# Editing a nanobody against a C-X-C motif chemokine

The target is a C-X-C motif chemokine from Boreoeutheria.

Target sequence: GPVAAVVRELRCVCLSTTPGVHPKMVTNLQVIAAGPQCSKVEVVASLKNGKEVCLDPEAPLIKKIVQKILDGYLPL

Starting nanobody, numbered sequentially along the chain: QVQLQESGGGLVQAGGSLRLSCAASGTIISDYPYGWYRQAPGKQREWVAGIDPTGGTVYADFVKGRFTISRDNAKNTVFLQMNSLKPEDTAVYYCNRDAFFPWLDDTPWGKGTQVTVSS

Co-folded model of the target and the binder:
Amino acid sequence: GPVAAVVRELRCVCLSTTPGVHPKMVTNLQVIAAGPQCSKVEVVASLKNGKEVCLDPEAPLIKKIVQKILDGYLPL
Amino acid sequence: QVQLQESGGGLVQAGGSLRLSCAASGTIISDYPYGWYRQAPGKQREWVAGIDPTGGTVYADFVKGRFTISRDNAKNTVFLQMNSLKPEDTAVYYCNRDAFFPWLDDTPWGKGTQVTVSS
């Protein structure tokens, strides 16, 4: 019989980023390293209102956090 | 080197208004979120209001619509308009960058500006 194709779904968690989030409204911050699912670093913030949003890893304050995690100061 | 200088405090009667200014040097204020803080004698410094890089604002619950944070990017300055002042608003007011983690940003505190509200 024919060889079945295996399709692996490679997906980034974030489709877009939200620029207007103040740190005081954030209850949790998750940094997802680049890897097989997504070639980009992703930053996901949990908000006090229960929603999750994606932050731009290249925004000045966010970039600072990402850099510290990559340098080993913060856990992933 | 980042420096922040607060001004605009003073003595005012209850119900009055003051506008505080926070002039920044060594940084571009629109690149970072900023906040106003206050410290009354014998108390810990408490956060009052914040403004994010896009101009979005957030306030502590006790503000109850009496204060407005804003900024002028051309002057590299953040403001706090304080209306309907109460004696319990008496404190030294400071500005600084807000951070997702307190230990992550070491921007020096300024000297602050004294606000005294008489009854």

All structures and effects described here come from computation, and none has been measured experimentally.

## Mutant 1

Problem: In the starting binder, P33 (CDR1) rests on target P23 and L61, while D98 (CDR3) hydrogen-bonds to target H22. F100 (CDR3) sits among target P23, V26, L29, L55, L61, I62 and I65. What do P33S, D98E and F100L do together?

Solution: The mutant scores below the starting design, which remains the current lead. No reliable pose emerges. Leucine may underfill the hydrophobic pocket, or the longer glutamate may misplace the hydrogen bond, but the edits cannot be separated.

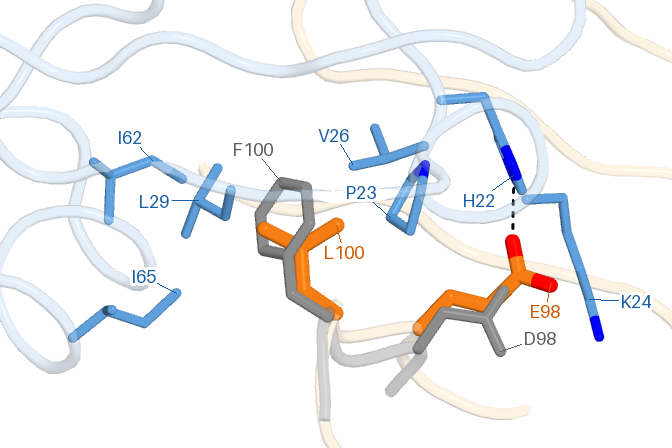
F100L and D98E near target H22, P23, V26 and I65, with old side chains gray, new ones orange and target residues blue. The close-ups each come from a single predicted structure, whose polar contacts are dashed; some don't hold up in repeat predictions, and the text doesn't count them.

## Mutant 2

Problem: Binder P53 (CDR2) has no consistent contact with the target. Does P53V matter?

Solution: Computed binding goes up, and this becomes the current lead. V53 only grazes target P19, and binder D31 loses its contact with target P60. The contacts hardly explain the gain; removing proline may let the loop settle differently.

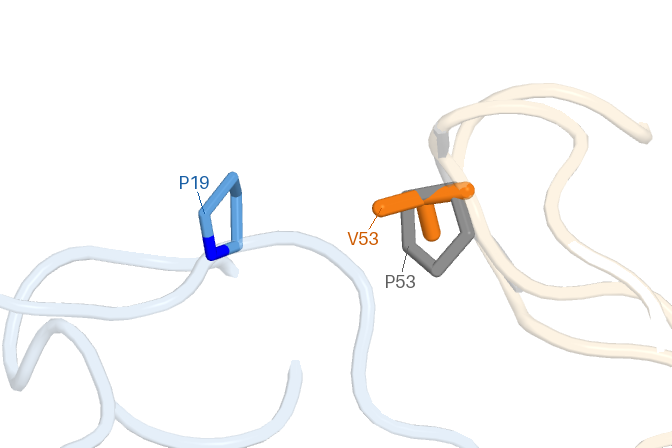
P53V beside target P19.

## Mutant 3

Problem: Binder I51 (CDR2) brushes target H22. In CDR3, A99 brushes target P23 and L61, and F101 lies against target L29. How does the combination I51V, A99Q and F101I fare?

Solution: It is predicted to stabilize the complex, so all three edits carry forward. V51 and Q99 keep the same light contacts, while I101 packs against target I65. Binder D31 regains target P60, and F100 loses target L29. CDR3 may sit better against the helix carrying I65, though no single edit can be credited.

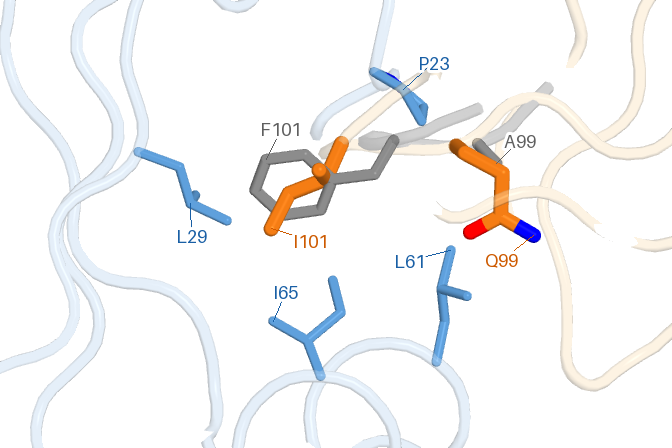
F101I and A99Q with target P23, L29, L61 and I65.

## Mutant 4

Problem: Binder P33 still touches target P23 and L61. What happens with P33S alone?

Solution: The edit is predicted to be harmless, scoring about level with the current lead, which stays. S33 keeps P23 and gives up L61, so that second contact seems dispensable. This suggests that the trouble in mutant 1 came from position 98 or 100.

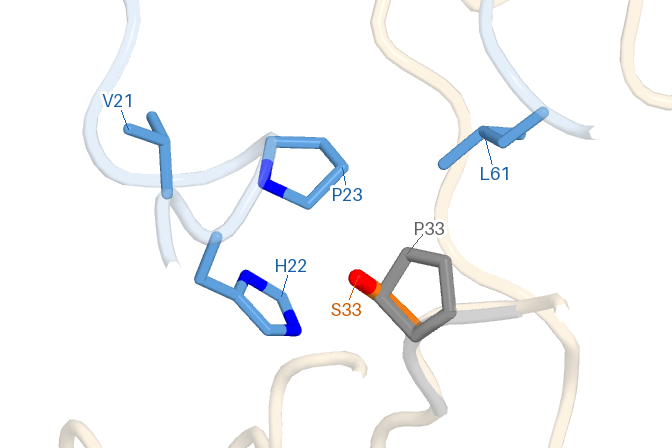
P33S near target H22, P23 and L61.

## Mutant 5

Problem: Next to binder P33, Y34 forms a backbone hydrogen bond with target H22. Binder L104 (CDR3) contacts target I65, K68 and L74. What follows from P33G, Y34S and L104F?

Solution: Computed binding goes down sharply, with no dependable pose, and the edits are dropped. A backbone bond does not itself need tyrosine, but losing the ring beside a flexible glycine could loosen CDR1. Phenylalanine might also crowd the target helix.

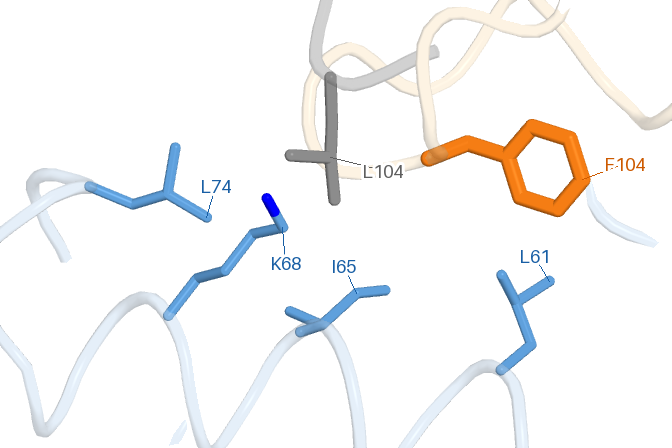
L104F laid onto the earlier pose, with target I65, K68 and L74.

## Mutant 6

Problem: Binder I29 (CDR1) has no steady target contact, P33 touches target P23 and L61, F100 occupies the hydrophobic pocket, and L104 meets target I65, K68 and L74. What is the effect of I29F, P33S, F100Y and L104I?

Solution: The set is expected to enhance affinity and becomes the current lead. Y100 keeps the pocket contacts and adds a hydrogen bond to the backbone of target V21. I104 exchanges target L74 for K64, and binder D105 gains a salt bridge with that lysine. F29 stays off the target, and S33 touches only P23. The two new polar links plausibly help, although neither is tested in isolation.

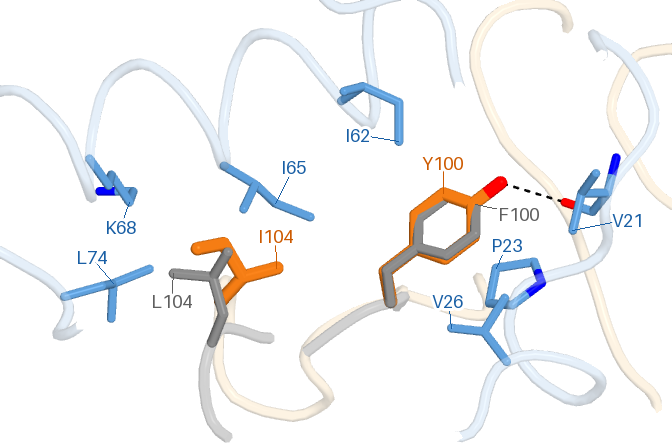
F100Y and L104I with target V21, P23, V26, I65 and K68.

## Mutant 7

Problem: Binder Y32 (CDR1) leans on target L61, Y34 bonds through the backbone to target H22, and Y100 fills the pocket. How does the complex respond to Y32Q, Y34H and Y100M?

Solution: The mutant scores far below the current lead, and its placement is uncertain. Methionine offers neither a flat ring nor a hydroxyl to reach target V21, a likely cost, though both CDR1 edits could contribute.

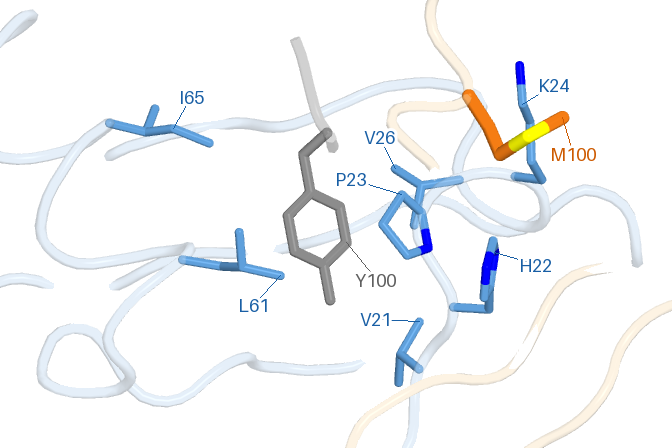
Y100M laid onto the earlier pose, with target V21, P23, V26 and L61.

## Mutant 8

Problem: Binder S33 touches target P23. In CDR2, V51 skims target H22, and D52 lies against target G20 and H22. What do S33I, V51F and D52I do?

Solution: They are predicted to destabilize the complex severely and are discarded. No convincing pose is found. All three add hydrophobic bulk near the target's G20 to P23 stretch, where there may be little room.

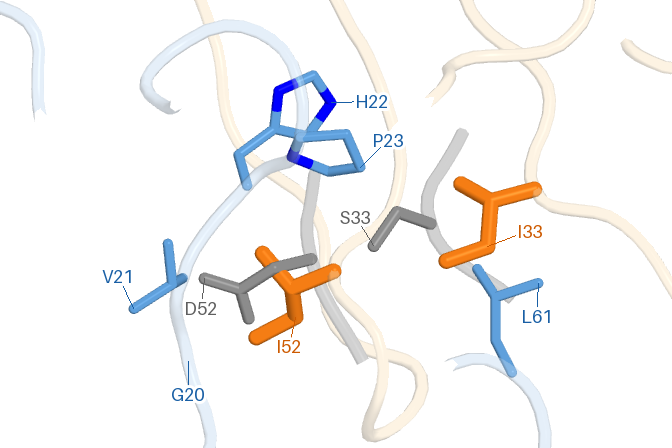
D52I and S33I near target G20, H22, P23 and L61.

## Mutant 9

Problem: Binder D98 hydrogen-bonds to target H22 and packs against H22, P23 and K24. What does reversing its charge with D98R do?

Solution: This single edit is predicted to be very harmful, leaving no trustworthy pose, and the current lead stands. Arginine probably disrupts the bond to H22 while pushing a long, positive side chain toward target K24. A short acid appears to suit this site much better.

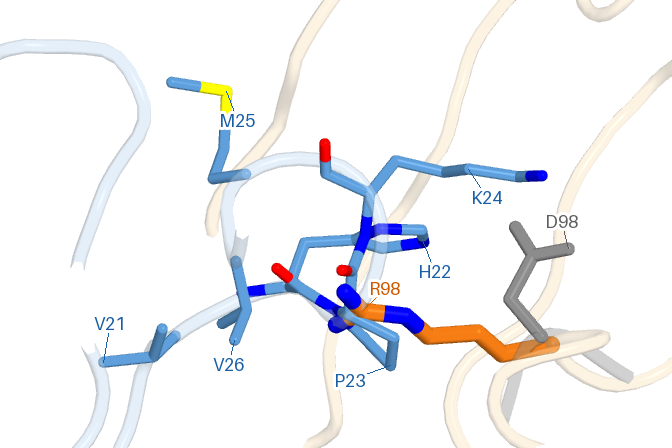
D98R laid onto the earlier pose, with target H22, P23 and K24.

## Mutant 10

Problem: Binder D52, V58 (CDR2) and D98 all contact target H22, with V58 also touching target M25. Binder Q99 grazes target P23, L61 and K64. How do D52Y, V58I, D98N and Q99L fare?

Solution: A large drop in affinity is expected, so none is kept. The pose is unresolved. Two acids vanish and two side chains grow around one histidine, so lost charge and crowding are both plausible causes.

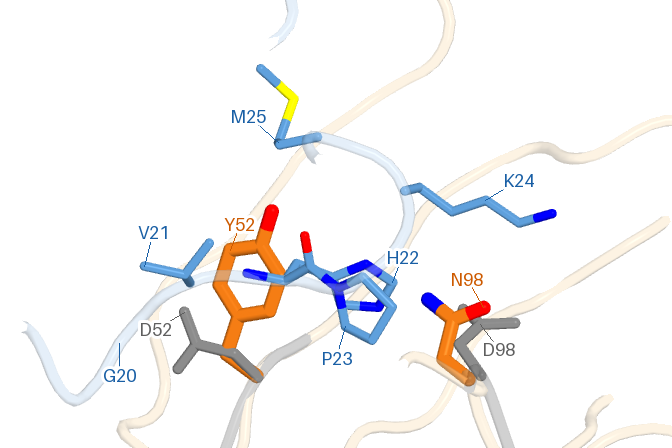
D98N and D52Y laid onto the earlier pose, with target G20, H22 and K24.

## Mutant 11

Problem: Binder Y32 packs against target L61. What happens when Y32D replaces the ring with a small acid?

Solution: The mutant scores above the current lead and takes its place. D32 makes only slight contact with L61, so packing does not explain the gain. Negative charge may suit a helix bearing target K64 and K68, but no new salt bridge appears.

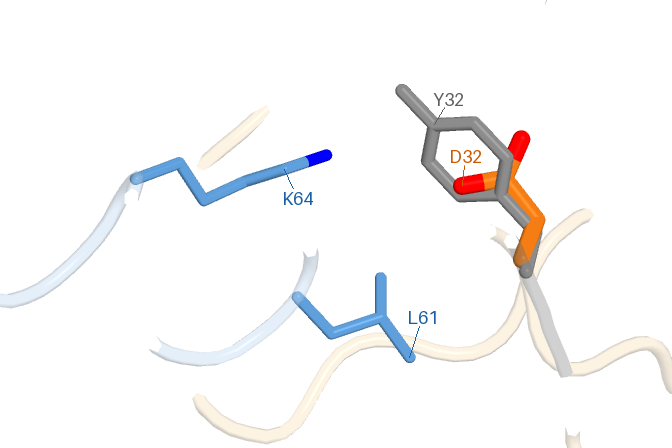
Y32D with target L61 and K64.

## Mutant 12

Problem: Binder D105 (CDR3) lies against target K64 and forms a salt bridge with it. What is the effect of D105L?

Solution: Computed binding goes down steeply, and D105 stays. L105 finds target L61, but the salt bridge is gone. Binder I104 also loses target K64, and framework W47 loses target M25. The charge pair seems to steady the wider interface in a way that a hydrophobic contact cannot.

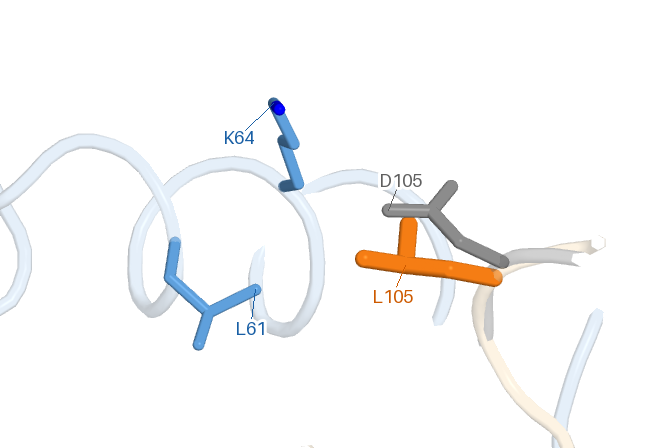
D105L with target L61 and K64.

## Mutant 13

Problem: Binder Y34 and D98 hydrogen-bond with target H22, G50 (CDR2) just reaches it, and Y100 bonds to target V21. What comes of Y34M, G50Y, D98G and Y100F?

Solution: The edits are predicted to destabilize the complex greatly and are set aside. No pose is credible. Phenylalanine occupied position 100 in earlier leads, so removing D98 or forcing a ring into position 50 seems a likelier cause.

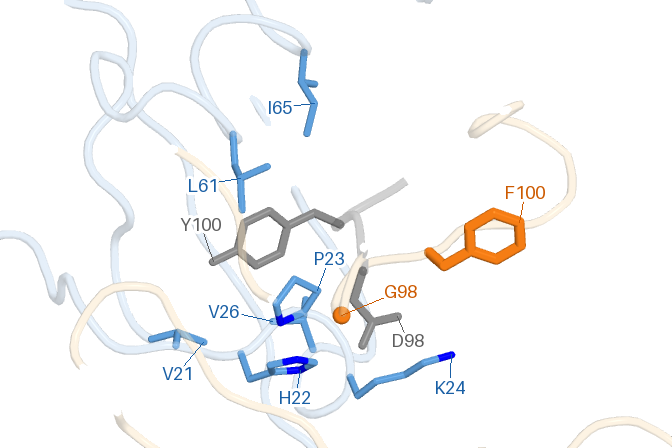
Y100F and D98G laid onto the earlier pose, with target V21, H22 and K24.

## Mutant 14

Problem: Binder Q99 makes only glancing contact with target P23, L61 and K64. How does Q99M compare?

Solution: It scores far below the current lead, which is retained. M99 packs against target L61, yet binder W47 loses target M25 and binder I104 loses target K64. As in mutant 12, a new hydrophobic contact with L61 accompanies losses elsewhere, perhaps because the binder shifts.

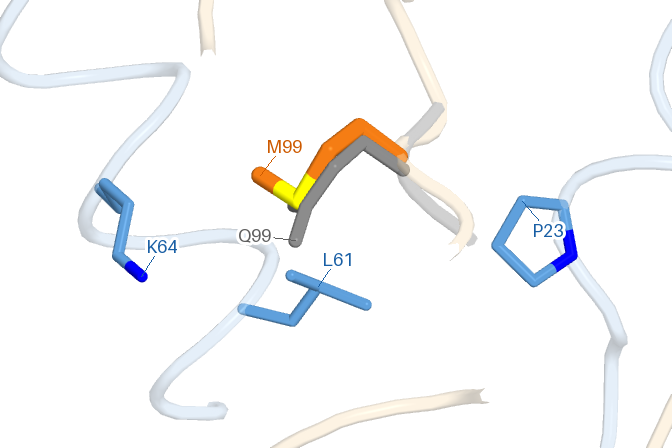
Q99M with target P23, L61 and K64.

## Mutant 15

Problem: Binder D52 sits against target G20 and H22. What does the similarly sized but neutral D52N do?

Solution: The edit is expected to reduce affinity and is not adopted. N52 keeps both contacts and adds a hydrogen bond to the G20 backbone, while binder T54 loses target P19. The extra bond apparently does not repay the lost charge or packing.

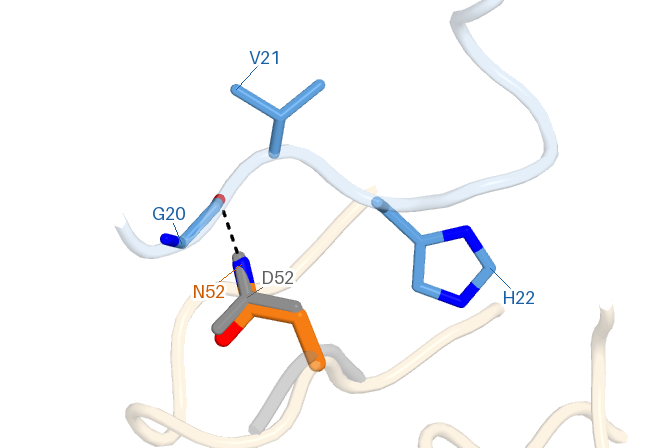
D52N with target G20, V21 and H22.

## Mutant 16

Problem: Binder S33 touches target P23, D52 meets target G20 and H22, Y100 fills the pocket, and I101 rests on target I65. What results from S33A, D52L, Y100I and I101T?

Solution: The combination is predicted to be strongly harmful, with no settled pose, and the current lead is unchanged. Isoleucine cannot reproduce tyrosine's shape or its bond to target V21, and the acid at 52 is lost too. Their shares of the damage are unknown.

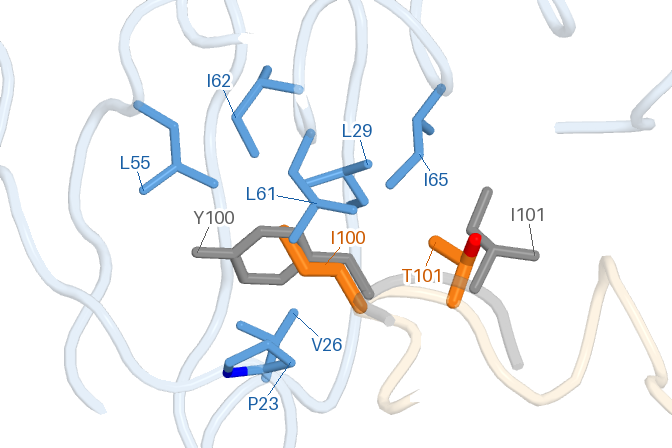
Y100I and I101T with target P23, V26, L55, L61 and I65.

## Mutant 17

Problem: In the binder's CDR2, G50 skims target H22, V53 skims target P19, and T54 packs against target P19 and G20. How do G50N, V53I and T54E fare?

Solution: Computed binding falls a long way, and the mutant is rejected. It has no reliable pose. Each edit enlarges a side chain, which may keep CDR2 from lying close to the target loop.

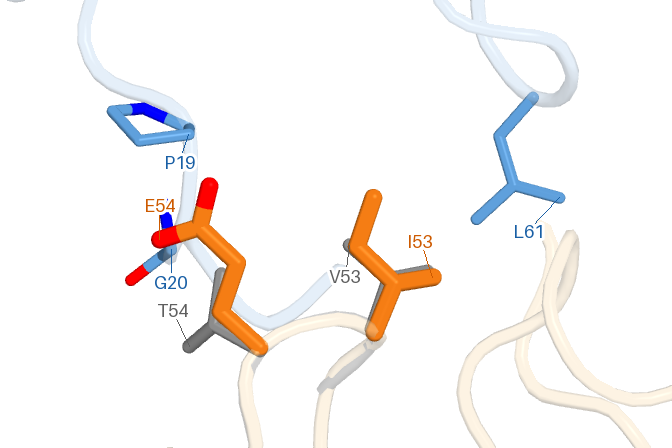
T54E and V53I laid onto the earlier pose, with target P19 and G20.

## Mutant 18

Problem: Binder Y34 bonds to target H22, V58 touches target H22 and M25, Y100 occupies the pocket, and D105 pairs with target K64. What do Y34R, V58A, Y100H and D105S do?

Solution: They are expected to reduce affinity greatly and are not carried forward. The binder cannot be placed with confidence. Losing the salt bridge is a reasonable suspect given mutant 12, and histidine may be too polar for the pocket.

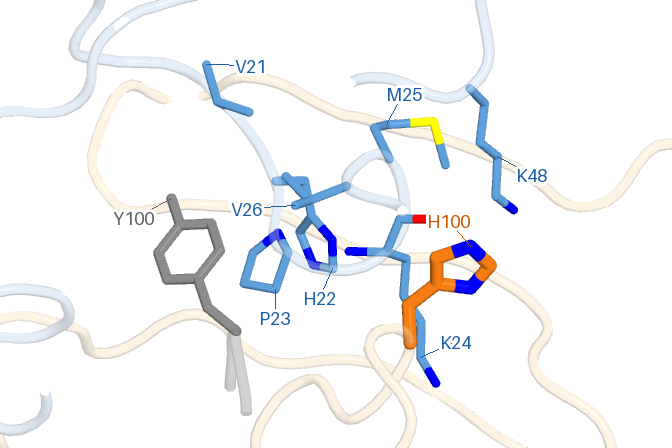
Y100H laid onto the earlier pose, with target V21, P23 and V26.

## Mutant 19

Problem: Binder D31 (CDR1) touches target P60, while D98 and Y100 hydrogen-bond to target H22 and V21, respectively. What is the effect of D31N, D98G and Y100F?

Solution: The mutant scores far below the current lead, which stays. Again no dependable pose appears. It shares D98G and Y100F with mutant 13, suggesting that losing both side-chain hydrogen bonds is costly, although that pair is never tested alone.

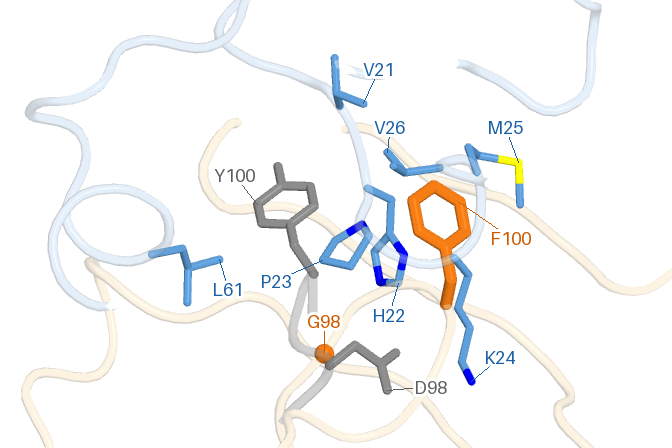
Y100F and D98G laid onto the earlier pose, with target V21, H22, P23 and K24.

## The resulting design

Mutant 11 is the best overall, carrying I29F, Y32D, P33S, I51V, P53V, A99Q, F100Y, F101I and L104I. It scores far above the starting design, and its predicted interface is moderately confident.

Final sequence: QVQLQESGGGLVQAGGSLRLSCAASGTIFSDDSYGWYRQAPGKQREWVAGVDVTGGTVYADFVKGRFTISRDNAKNTVFLQMNSLKPEDTAVYYCNRDQYIPWIDDTPWGKGTQVTVSS

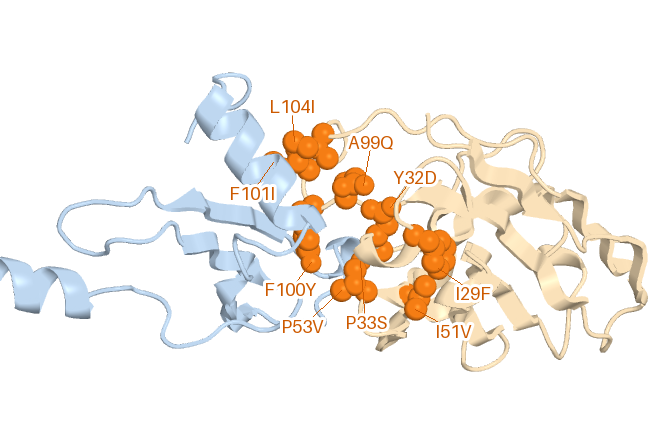
The final complex, with the target pale blue, the binder pale orange and side chains that differ from the start as orange spheres.

## What the predictions favor

The predictions favor an aromatic residue at binder position 100, in the pocket formed by target P23, V26, L55, L61, I62 and I65. Tyrosine also reaches the V21 backbone, although its benefit is never isolated. Binder I101 and I104 add branched hydrophobic packing on target I65.

Short acids are favored at three binder positions, each supported by a single edit: D98 at target H22 and K24, D105 at target K64, and D52 at target G20 and H22. Around them, binder Y34 keeps its backbone bond to H22, T54 and V58 flank the target loop, and framework Y37 and W47 contact target K24.

At the edge, aspartate is preferred to tyrosine at binder position 32, valine to proline at 53, and serine is tolerated at 33. The predictions argue against positive charge at 98, against swapping polar residues at 99 or 105 for hydrophobic contact with target L61, and, less certainly, against added bulk around target H22.